Substitutions in a minibinder against tRNA (guanine-N(7)-)-methyltransferase

The starting design is a helical minibinder of 63 residues, and its target is tRNA (guanine-N(7)-)-methyltransferase from Bdellovibrionota. All structures and binding effects described here are computed, and none is measured.

Target sequence: MTDKQTSLPSVPSRLPIQHPDYRYSTSSNPYSNRLEEFSDRVFSDNSTEAHSGQWRSLIPDGKSDPRRELHVEIGCNAGHVVVEWAARNPAHAYIGIDWKFKPIFRAAEKTVKRGIQNLLFLRAHADRIKYMFGPDEIDGLYLYFPDPWPKKAQMKNRFFSEIRLRELAGLIRPGGAFHVKTDHPEYFMAMEEAMRTVLAEADCPWELIELTRDLHAGHPDPRTLTIPDVTLFERLFIKDGIKIQSIRLQKRKA

Starting design: MEEIFESAYSWQQRRYLEIFIKFASKSNPKKIEKLKKLFEKGNPDFYDDFMELLEEWLKEEFE

In silico complex, binder last:
């Protein structure tokens, strides 16, 4: 619901995060202004929605190879995984998304210290992803250990849903993939249910490539796996004997 | 400590803190002392500082 422009304002209403006219507000977080120290590689708030379809051209290294892939990590935190992916694969481009200011600041610091230039960061709410990216822009999208929001009233906050799968299909290129890991069995059951509903639709753009409740079952000793082959929390889960559940969906070619 | 986490942090954040404490209390009491000092500072970025501590601990344990 939008406010009427032709009347005296009484009290401004706050739009929901997914509303097309939603705008980020100023934050009092101590790091909010400090992200400008990394303006060549960090985009914040409304600016994360000003470059859809154009992110490859904004990568600091200036490379324009048409075969360059774009890989995006949702919930990158301080870059524990995405920074290592970028370091390992300089031919490709990476974006880390996180809504928290200090982790994004720390991630950017790491890239400067290590001379990594094939990586950008978006300080943003992941629910706005459809406004951040253009059609077929993403080659790989990664949702590792999303918050399960276990209380009934909070479940609407879950990122993985039928609606989201339909949105993401438009953003991922034919042949690109959506990768999911979780340790939460109930959320994984909900993910599978939503995924199978979408997969059953006529002309569904997704193909199921991987569905497992024990991702590392074939590994001789998964406790030896390190970043970036596993996440920080994945290592803890492995140490605690918690099985990792995984989905991988590929957007059909053609 | 649990009651404060419940009011200030998400279910997942509390779960990750609990798992870290479970393993670090057995293997690395210095990391537990660092966690306590971070918590006692009371800043709003405690969980983010914990994440850095977790990465540091994992490097020491497995690298």
């Amino acid at each position: 619901m939008t406010d009427k422009q032709t009347s005296l304002p009484s009290v401004p209403s706050r739009l929901p995060i997914q509303h097309p006219d939603y705008r980020y507000s100023t934050s009092s977080n101590p790091y909010s202004n400090r992200l400008e120290e990394f303006s060549d590689r960090v985009f914040s708030d409304n600016s994360t929605e000003a470059h859809s379809g154009q992110w490859r051209s904004l990568i600091p290294d200036g490379k324009s190879d048409p075969r360059r892939e774009l890989h995006v990590e949702i919930g990158c935190n301080a870059g524990h995984v995405v920074v290592e992916w970028a370091a390992r694969n300089p031919a490709h481009a990476y974006i880390g998304i996180d809504w928290k200011f200090k982790p994004i600041f720390r991630a950017a610091e790491k890239t400067v210290k290590r001379g990594i230039q094939n990586l950008l960061f978006l300080r943003a709410h992941a629910d706005r992803i459809k406004y951040m990216f253009g059609p077929d822009e993403i080659d790989g999208l990664y949702l590792y250990f999303p918050d399960p929001w276990p209380k009934k009233a909070q479940m609407k906050n879950r990122f993985f849903s039928e609606i989201r799968l339909r949105e993401l299909a438009g953003l991922i290129r034919p042949g690109g993939a959506f990768h999911v890991k979780t340790d939460h069995p109930e959320y994984f059951m909900a993910m599978e249910e939503a995924m199978r509903t979408v997969l059953a639709e006529a002309d569904c753009p997704w193909e199921l490539i991987e569905l497992t409740r024990d991702l590392h079952a074939g590994h001789p000793d998964p406790r030896t796996l390190t970043i970036p082959d596993v996440t920080l929390f994945e290592r803890l889960f492995i140490k605690d004997g918690i099985k990792i559940q995984s989905i991988r969906l590929q957007k059909r070619k053609a | 400590m649990e009651e404060i986490f419940e009011s200030a942090y998400s279910w997942q954040q509390r779960r990750y803190l609990e798992i870290f404490i479970k393993f670090a209390s057995k293997s690395n009491p210095k990391k537990i002392e660092k966690l306590k000092k971070l918590f006692e500072k009371g800043n709003p970025d405690f969980y983010d500082d914990f994440m850095e501590l977790l990465e540091e601990w994992l490097k020491e344990e497995f690298e």

The binder rests on the target mainly through two helices. On helix 2, Trp11, Gln12 and Arg15 meet the target loops around Asp147 and Asp183, while Tyr16, Ile19 and Phe23 lie along the target helix bearing Phe233, Leu236 and Phe237. Binder helix 4 approaches that same helix with Met51, Leu54, Trp57, Leu58 and Phe62, and its acidic residues pair with target Lys100, Lys102, Arg106 and Lys110. Each variant is compared with the parent sequence, meaning the best design so far.

1. Once Y16H is in the sequence, predicted affinity is about unchanged. Tyr16, on binder helix 2, lies against target Phe233 and Phe237, and histidine keeps both contacts. A smaller, more polar ring apparently serves this aromatic patch about equally well. The parent sequence keeps tyrosine.

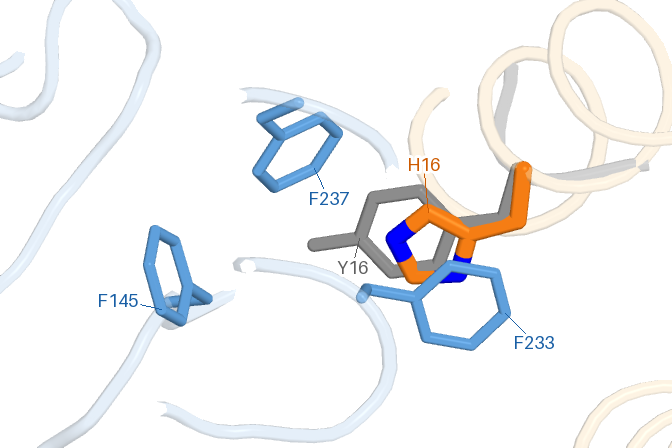
Y16H beside target Phe145, Phe233 and Phe237, with the old side chain gray, the new one orange and target residues blue. In every panel, a dashed line is a polar contact in that particular model; the description keeps to bonds found in a majority of the models.

2. The Q12W variant is expected to bind about as well as the parent sequence. Gln12, on binder helix 2, hydrogen-bonds to the backbone of target Phe145 and Pro146. Tryptophan keeps the Pro146 bond and spreads to target Asp183 and Phe237, but the Phe145 bond disappears, as does one between binder Ser10 and target Asp147. Added surface may offset the lost bonds. Gln12 stays.

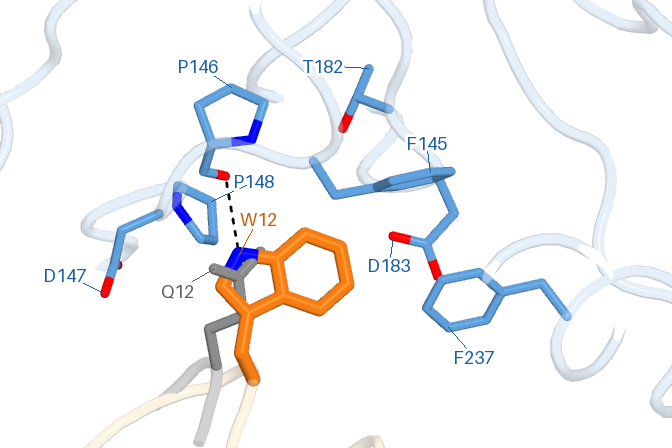
Q12W with target Phe145 through Pro148, Asp183 and Phe237.

3. As a result of I19L, predicted affinity increases. Ile19, on binder helix 2, touches target Leu236 and Phe237, and leucine also reaches Asp240. Binder Phe23, Leu58 and Lys59 gain contacts along the same target helix. Moving the side chain's branch away from the backbone may let the surfaces fit more closely. This variant becomes the parent sequence.

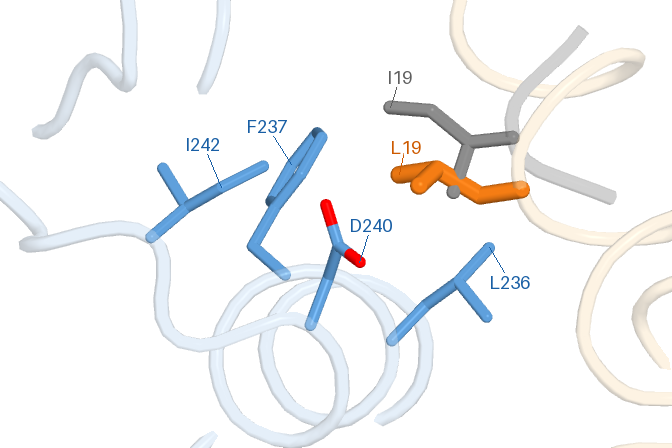
I19L with target Leu236, Phe237, Asp240 and Ile242.

4. L58A seems to hurt modelled binding. Leu58, on binder helix 4, covers target Leu232, Phe233 and Leu236, whereas alanine only grazes Leu232. Binder Glu55 also loses its hydrogen bond to target His80. In this parent sequence, the lost contacts appear to go uncompensated, and the variant is set aside.

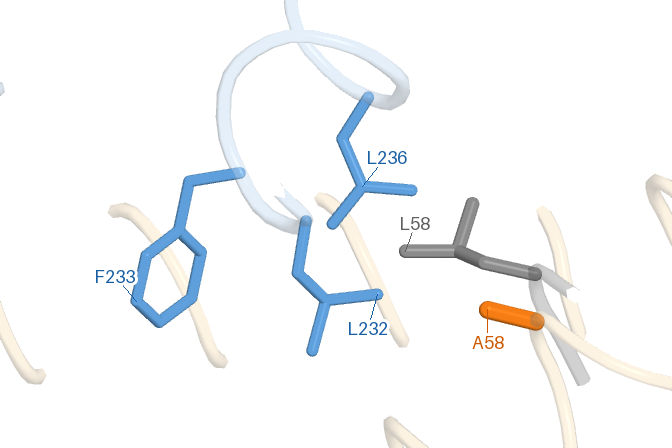
L58A with target Leu232, Phe233 and Leu236.

5. Once Y9P+F23V is in the sequence, predicted affinity is far lower. Binder Tyr9, in a loop, only brushes target Thr2, and proline makes no lasting contact. On binder helix 2, Val23 keeps target Leu236 and Lys239 but loses Asp240, while binder Leu58 slips off target Phe233 and Leu236. Proline may constrain the loop, or valine may fill the ring's space poorly, but the effects cannot be separated. Neither substitution is kept.

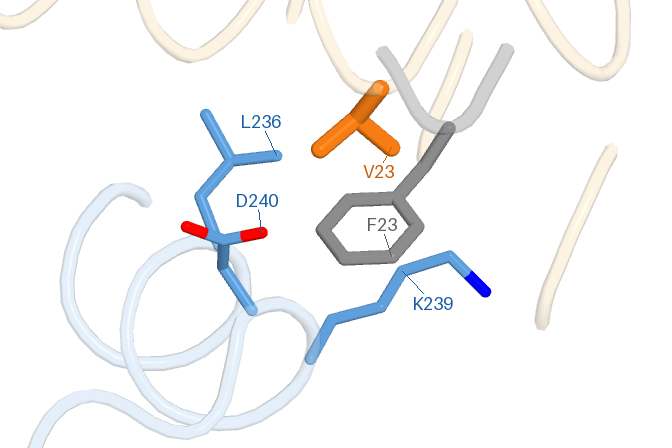
F23V with target Leu236, Lys239 and Asp240.

6. The W57F variant is expected to bind less tightly than the parent sequence. Trp57, on binder helix 4, leans on target Leu236, while phenylalanine finds no stable partner. Binder Leu58 and Lys59 also lose their respective contacts with target Phe233 and Leu232. The smaller ring probably cannot span the gap, and tryptophan stays.

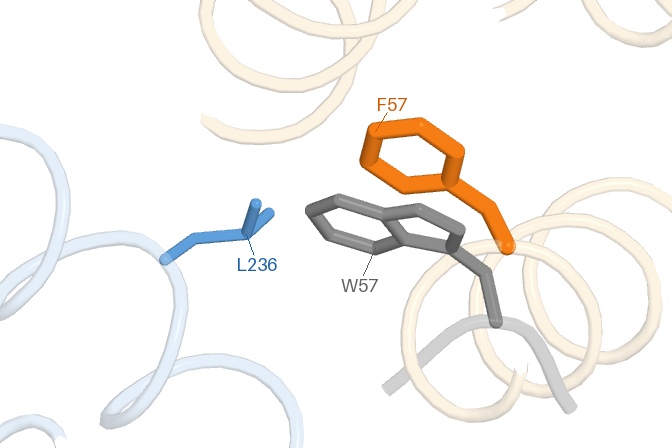
W57F with target Leu236.

7. As a result of E63W, predicted affinity decreases. Glu63, at the binder's C terminus, skims target Ile227, Leu232 and Arg235. Tryptophan settles more fully against target Thr226, Ile227 and Arg235, so the contacts do not explain the decline. The substitution is dropped.

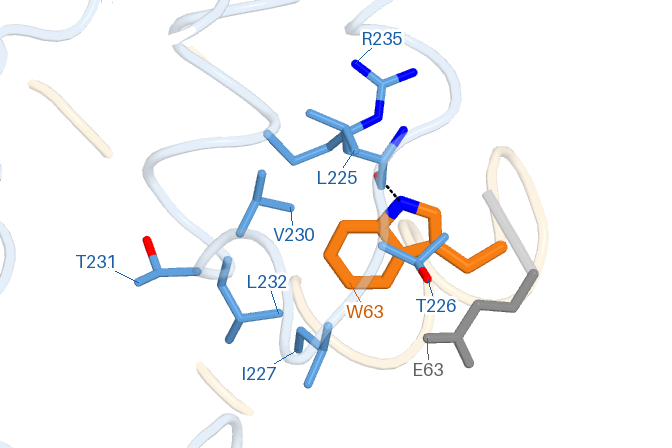
E63W with target residues including Thr226, Ile227, Leu232 and Arg235.

8. W57I seems to hurt modelled binding severely. Isoleucine loses the tryptophan's contact with target Leu236, and the binder shifts on the target. Distant polar links break, including binder Ser10 to target Asp147 and binder Asp48 to target Lys100. This suggests that the large ring helps seat the whole binder and that hydrophobicity alone is insufficient. Trp57 is retained.

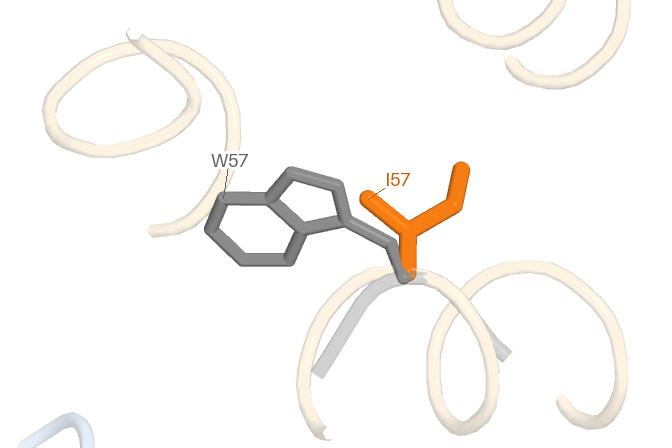
W57I, with the old binder laid onto the new pose and no target residue close enough to draw.

9. Once R15Y+W57K is in the sequence, predicted affinity is far lower. In the parent sequence, binder Arg15 forms a salt bridge with target Asp183, and binder Trp57 meets target Leu236. The variant cannot be placed reliably on the target, so its contacts are unknown. Removing a charge pair and putting a charge near a hydrophobic patch could both contribute. Neither substitution is carried forward.

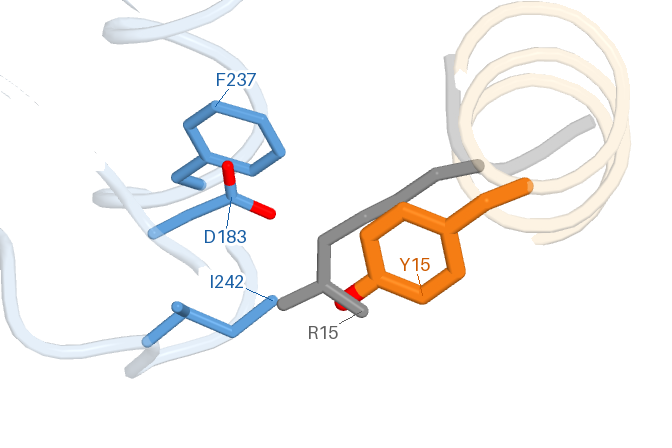
R15Y with target Asp183, Phe237 and Ile242.

10. The D45S+M51L variant is expected to bind less tightly than the parent sequence. Asp45, in a binder loop, forms a salt bridge with target Lys102 that neutral serine cannot replace. On binder helix 4, Leu51 touches target Phe233 as methionine does, but binder Leu58 loses target Phe233 and Leu236. Either lost charge or altered packing could be responsible, and both substitutions are discarded.

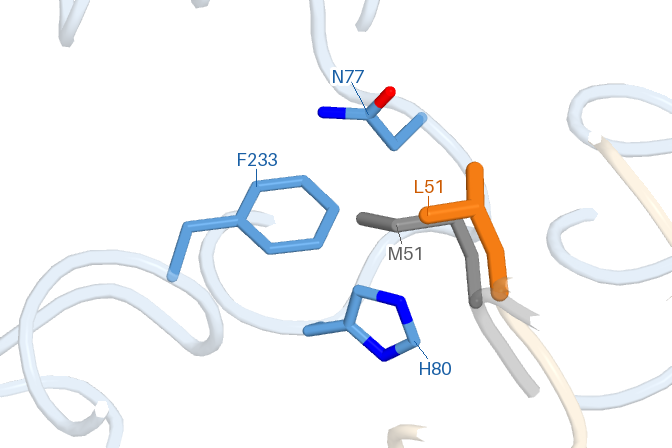
M51L with target Asn77, His80 and Phe233.

11. As a result of F5I, predicted affinity increases. Neither side chain at this position on binder helix 1 holds a contact with the target. The one gain is elsewhere, between binder Trp11 and target Asp183, so the effect is probably indirect, perhaps through the positioning of helix 2. F5I joins I19L in the parent sequence.

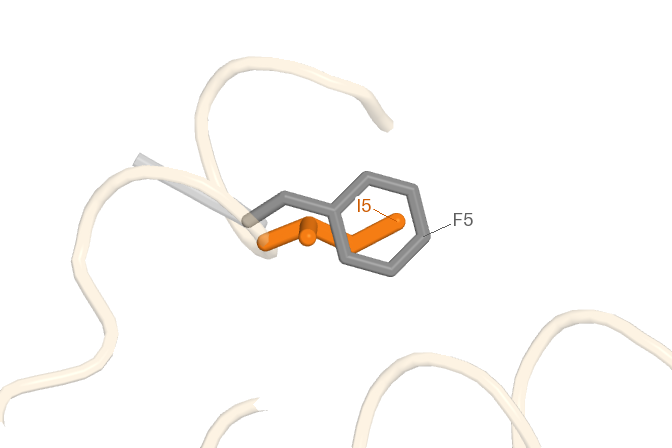
F5I, with no target residue close enough to draw.

12. Y9K+L58A seems to help modelled binding. Binder loop position 9 has no persistent target contact as either tyrosine or lysine. Binder Ala58 keeps target Leu232 but gives up Phe233 and Leu236, while binder Phe62 picks up Leu236. Since L58A alone is unfavorable in variant 4, its effect may depend on context, or Lys9 may outweigh its cost. The contacts do not settle this, and the parent sequence has also acquired Ile5 in between. Both substitutions are carried forward.

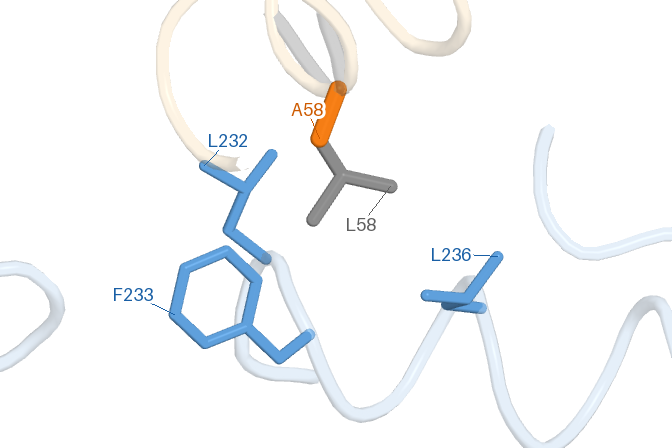
L58A in the Y9K+L58A variant, with target Leu232, Phe233 and Leu236.

13. Once R15G+D48P is in the sequence, predicted affinity is far lower. Glycine removes binder Arg15's salt bridge to target Asp183 and its contacts with Phe237 and Ile242. Binder Pro48 touches target Lys102 and Pro103 but lacks aspartate's salt bridge to Lys100. Glycine and proline can also destabilize helices, so either substitution could be costly. Neither is kept.

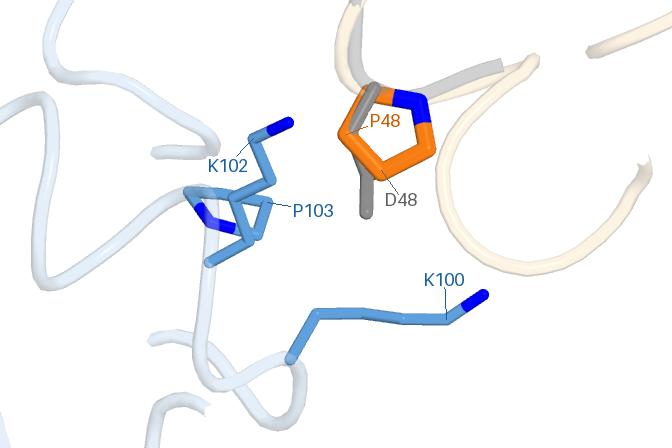
D48P with target Lys100, Lys102 and Pro103.

14. The Q12R variant is expected to bind about as well as the parent sequence. Arginine preserves glutamine's hydrogen bonds to target Phe145 and Asp147, adding one to Pro146 and a salt bridge to Asp183. However, binder Arg15 loses target Phe237, and binder Met51 loses target His80. As with tryptophan here, gains and losses may cancel. Gln12 remains.

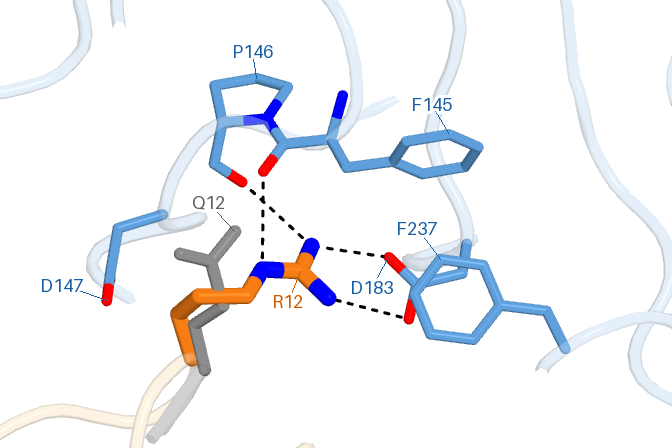
Q12R with target Phe145, Pro146, Asp147, Asp183 and Phe237.

15. As a result of E61G, predicted affinity decreases. Glu61, on binder helix 4, has no regular target partner, and glycine only grazes target Arg235. Helix 4 gains contacts, but binder Trp11, Gln12 and Arg15 lose interactions with target Asp183, Asp147 and Ile242, respectively. Glycine may loosen the helix and alter how the binder sits. The substitution is rejected.

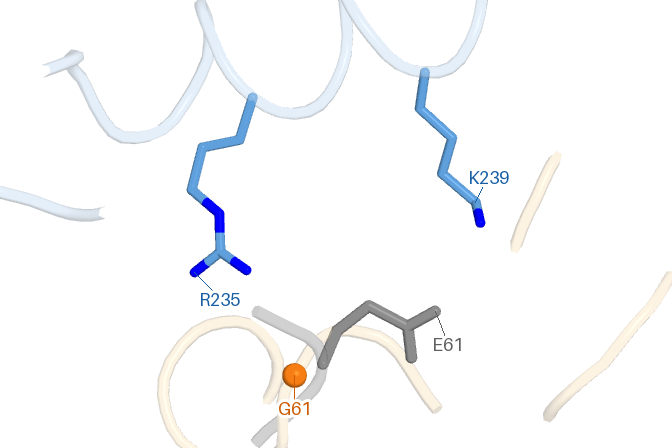
E61G with target Arg235 and Lys239.

The best design overall is variant 12, which carries F5I+Y9K+I19L+L58A. It is predicted to bind far better than the starting design, and its interface is modelled with confidence.

Final design: MEEIIESAKSWQQRRYLELFIKFASKSNPKKIEKLKKLFEKGNPDFYDDFMELLEEWAKEEFE

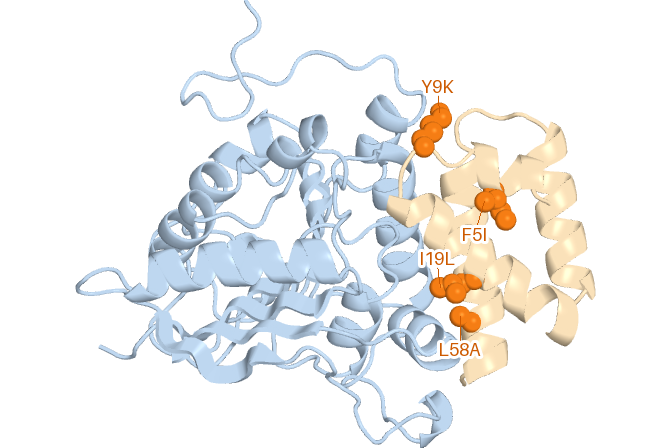
The final complex, with the target pale blue, the binder pale orange and side chains that differ from the start as orange spheres.

For this target, the predictions favor hydrophobic coverage of its Leu232, Phe233, Leu236 and Phe237. On the binder, that means leucine over isoleucine at 19, a ring such as tyrosine or histidine at 16, and tryptophan at 57, with Phe23 and Phe62 alongside. Alanine at 58 is favored only in the company of Ile5 and Lys9, both of which lie outside the contact surface.

Around this patch, the favored design supplies complementary charges. Binder Arg15 and Lys22 face target Asp183 and Asp240, while acidic side chains at binder positions 45, 48, 49, 52 and 55 face target Lys100, Lys102 and Lys110, although no variant isolates these pairs. Binder position 12 accepts glutamine, tryptophan or arginine, each able to hydrogen-bond to the target backbone. The predictions argue against smaller side chains at 57, tryptophan at 63, glycine at 61, and combinations that remove salt bridges or introduce proline.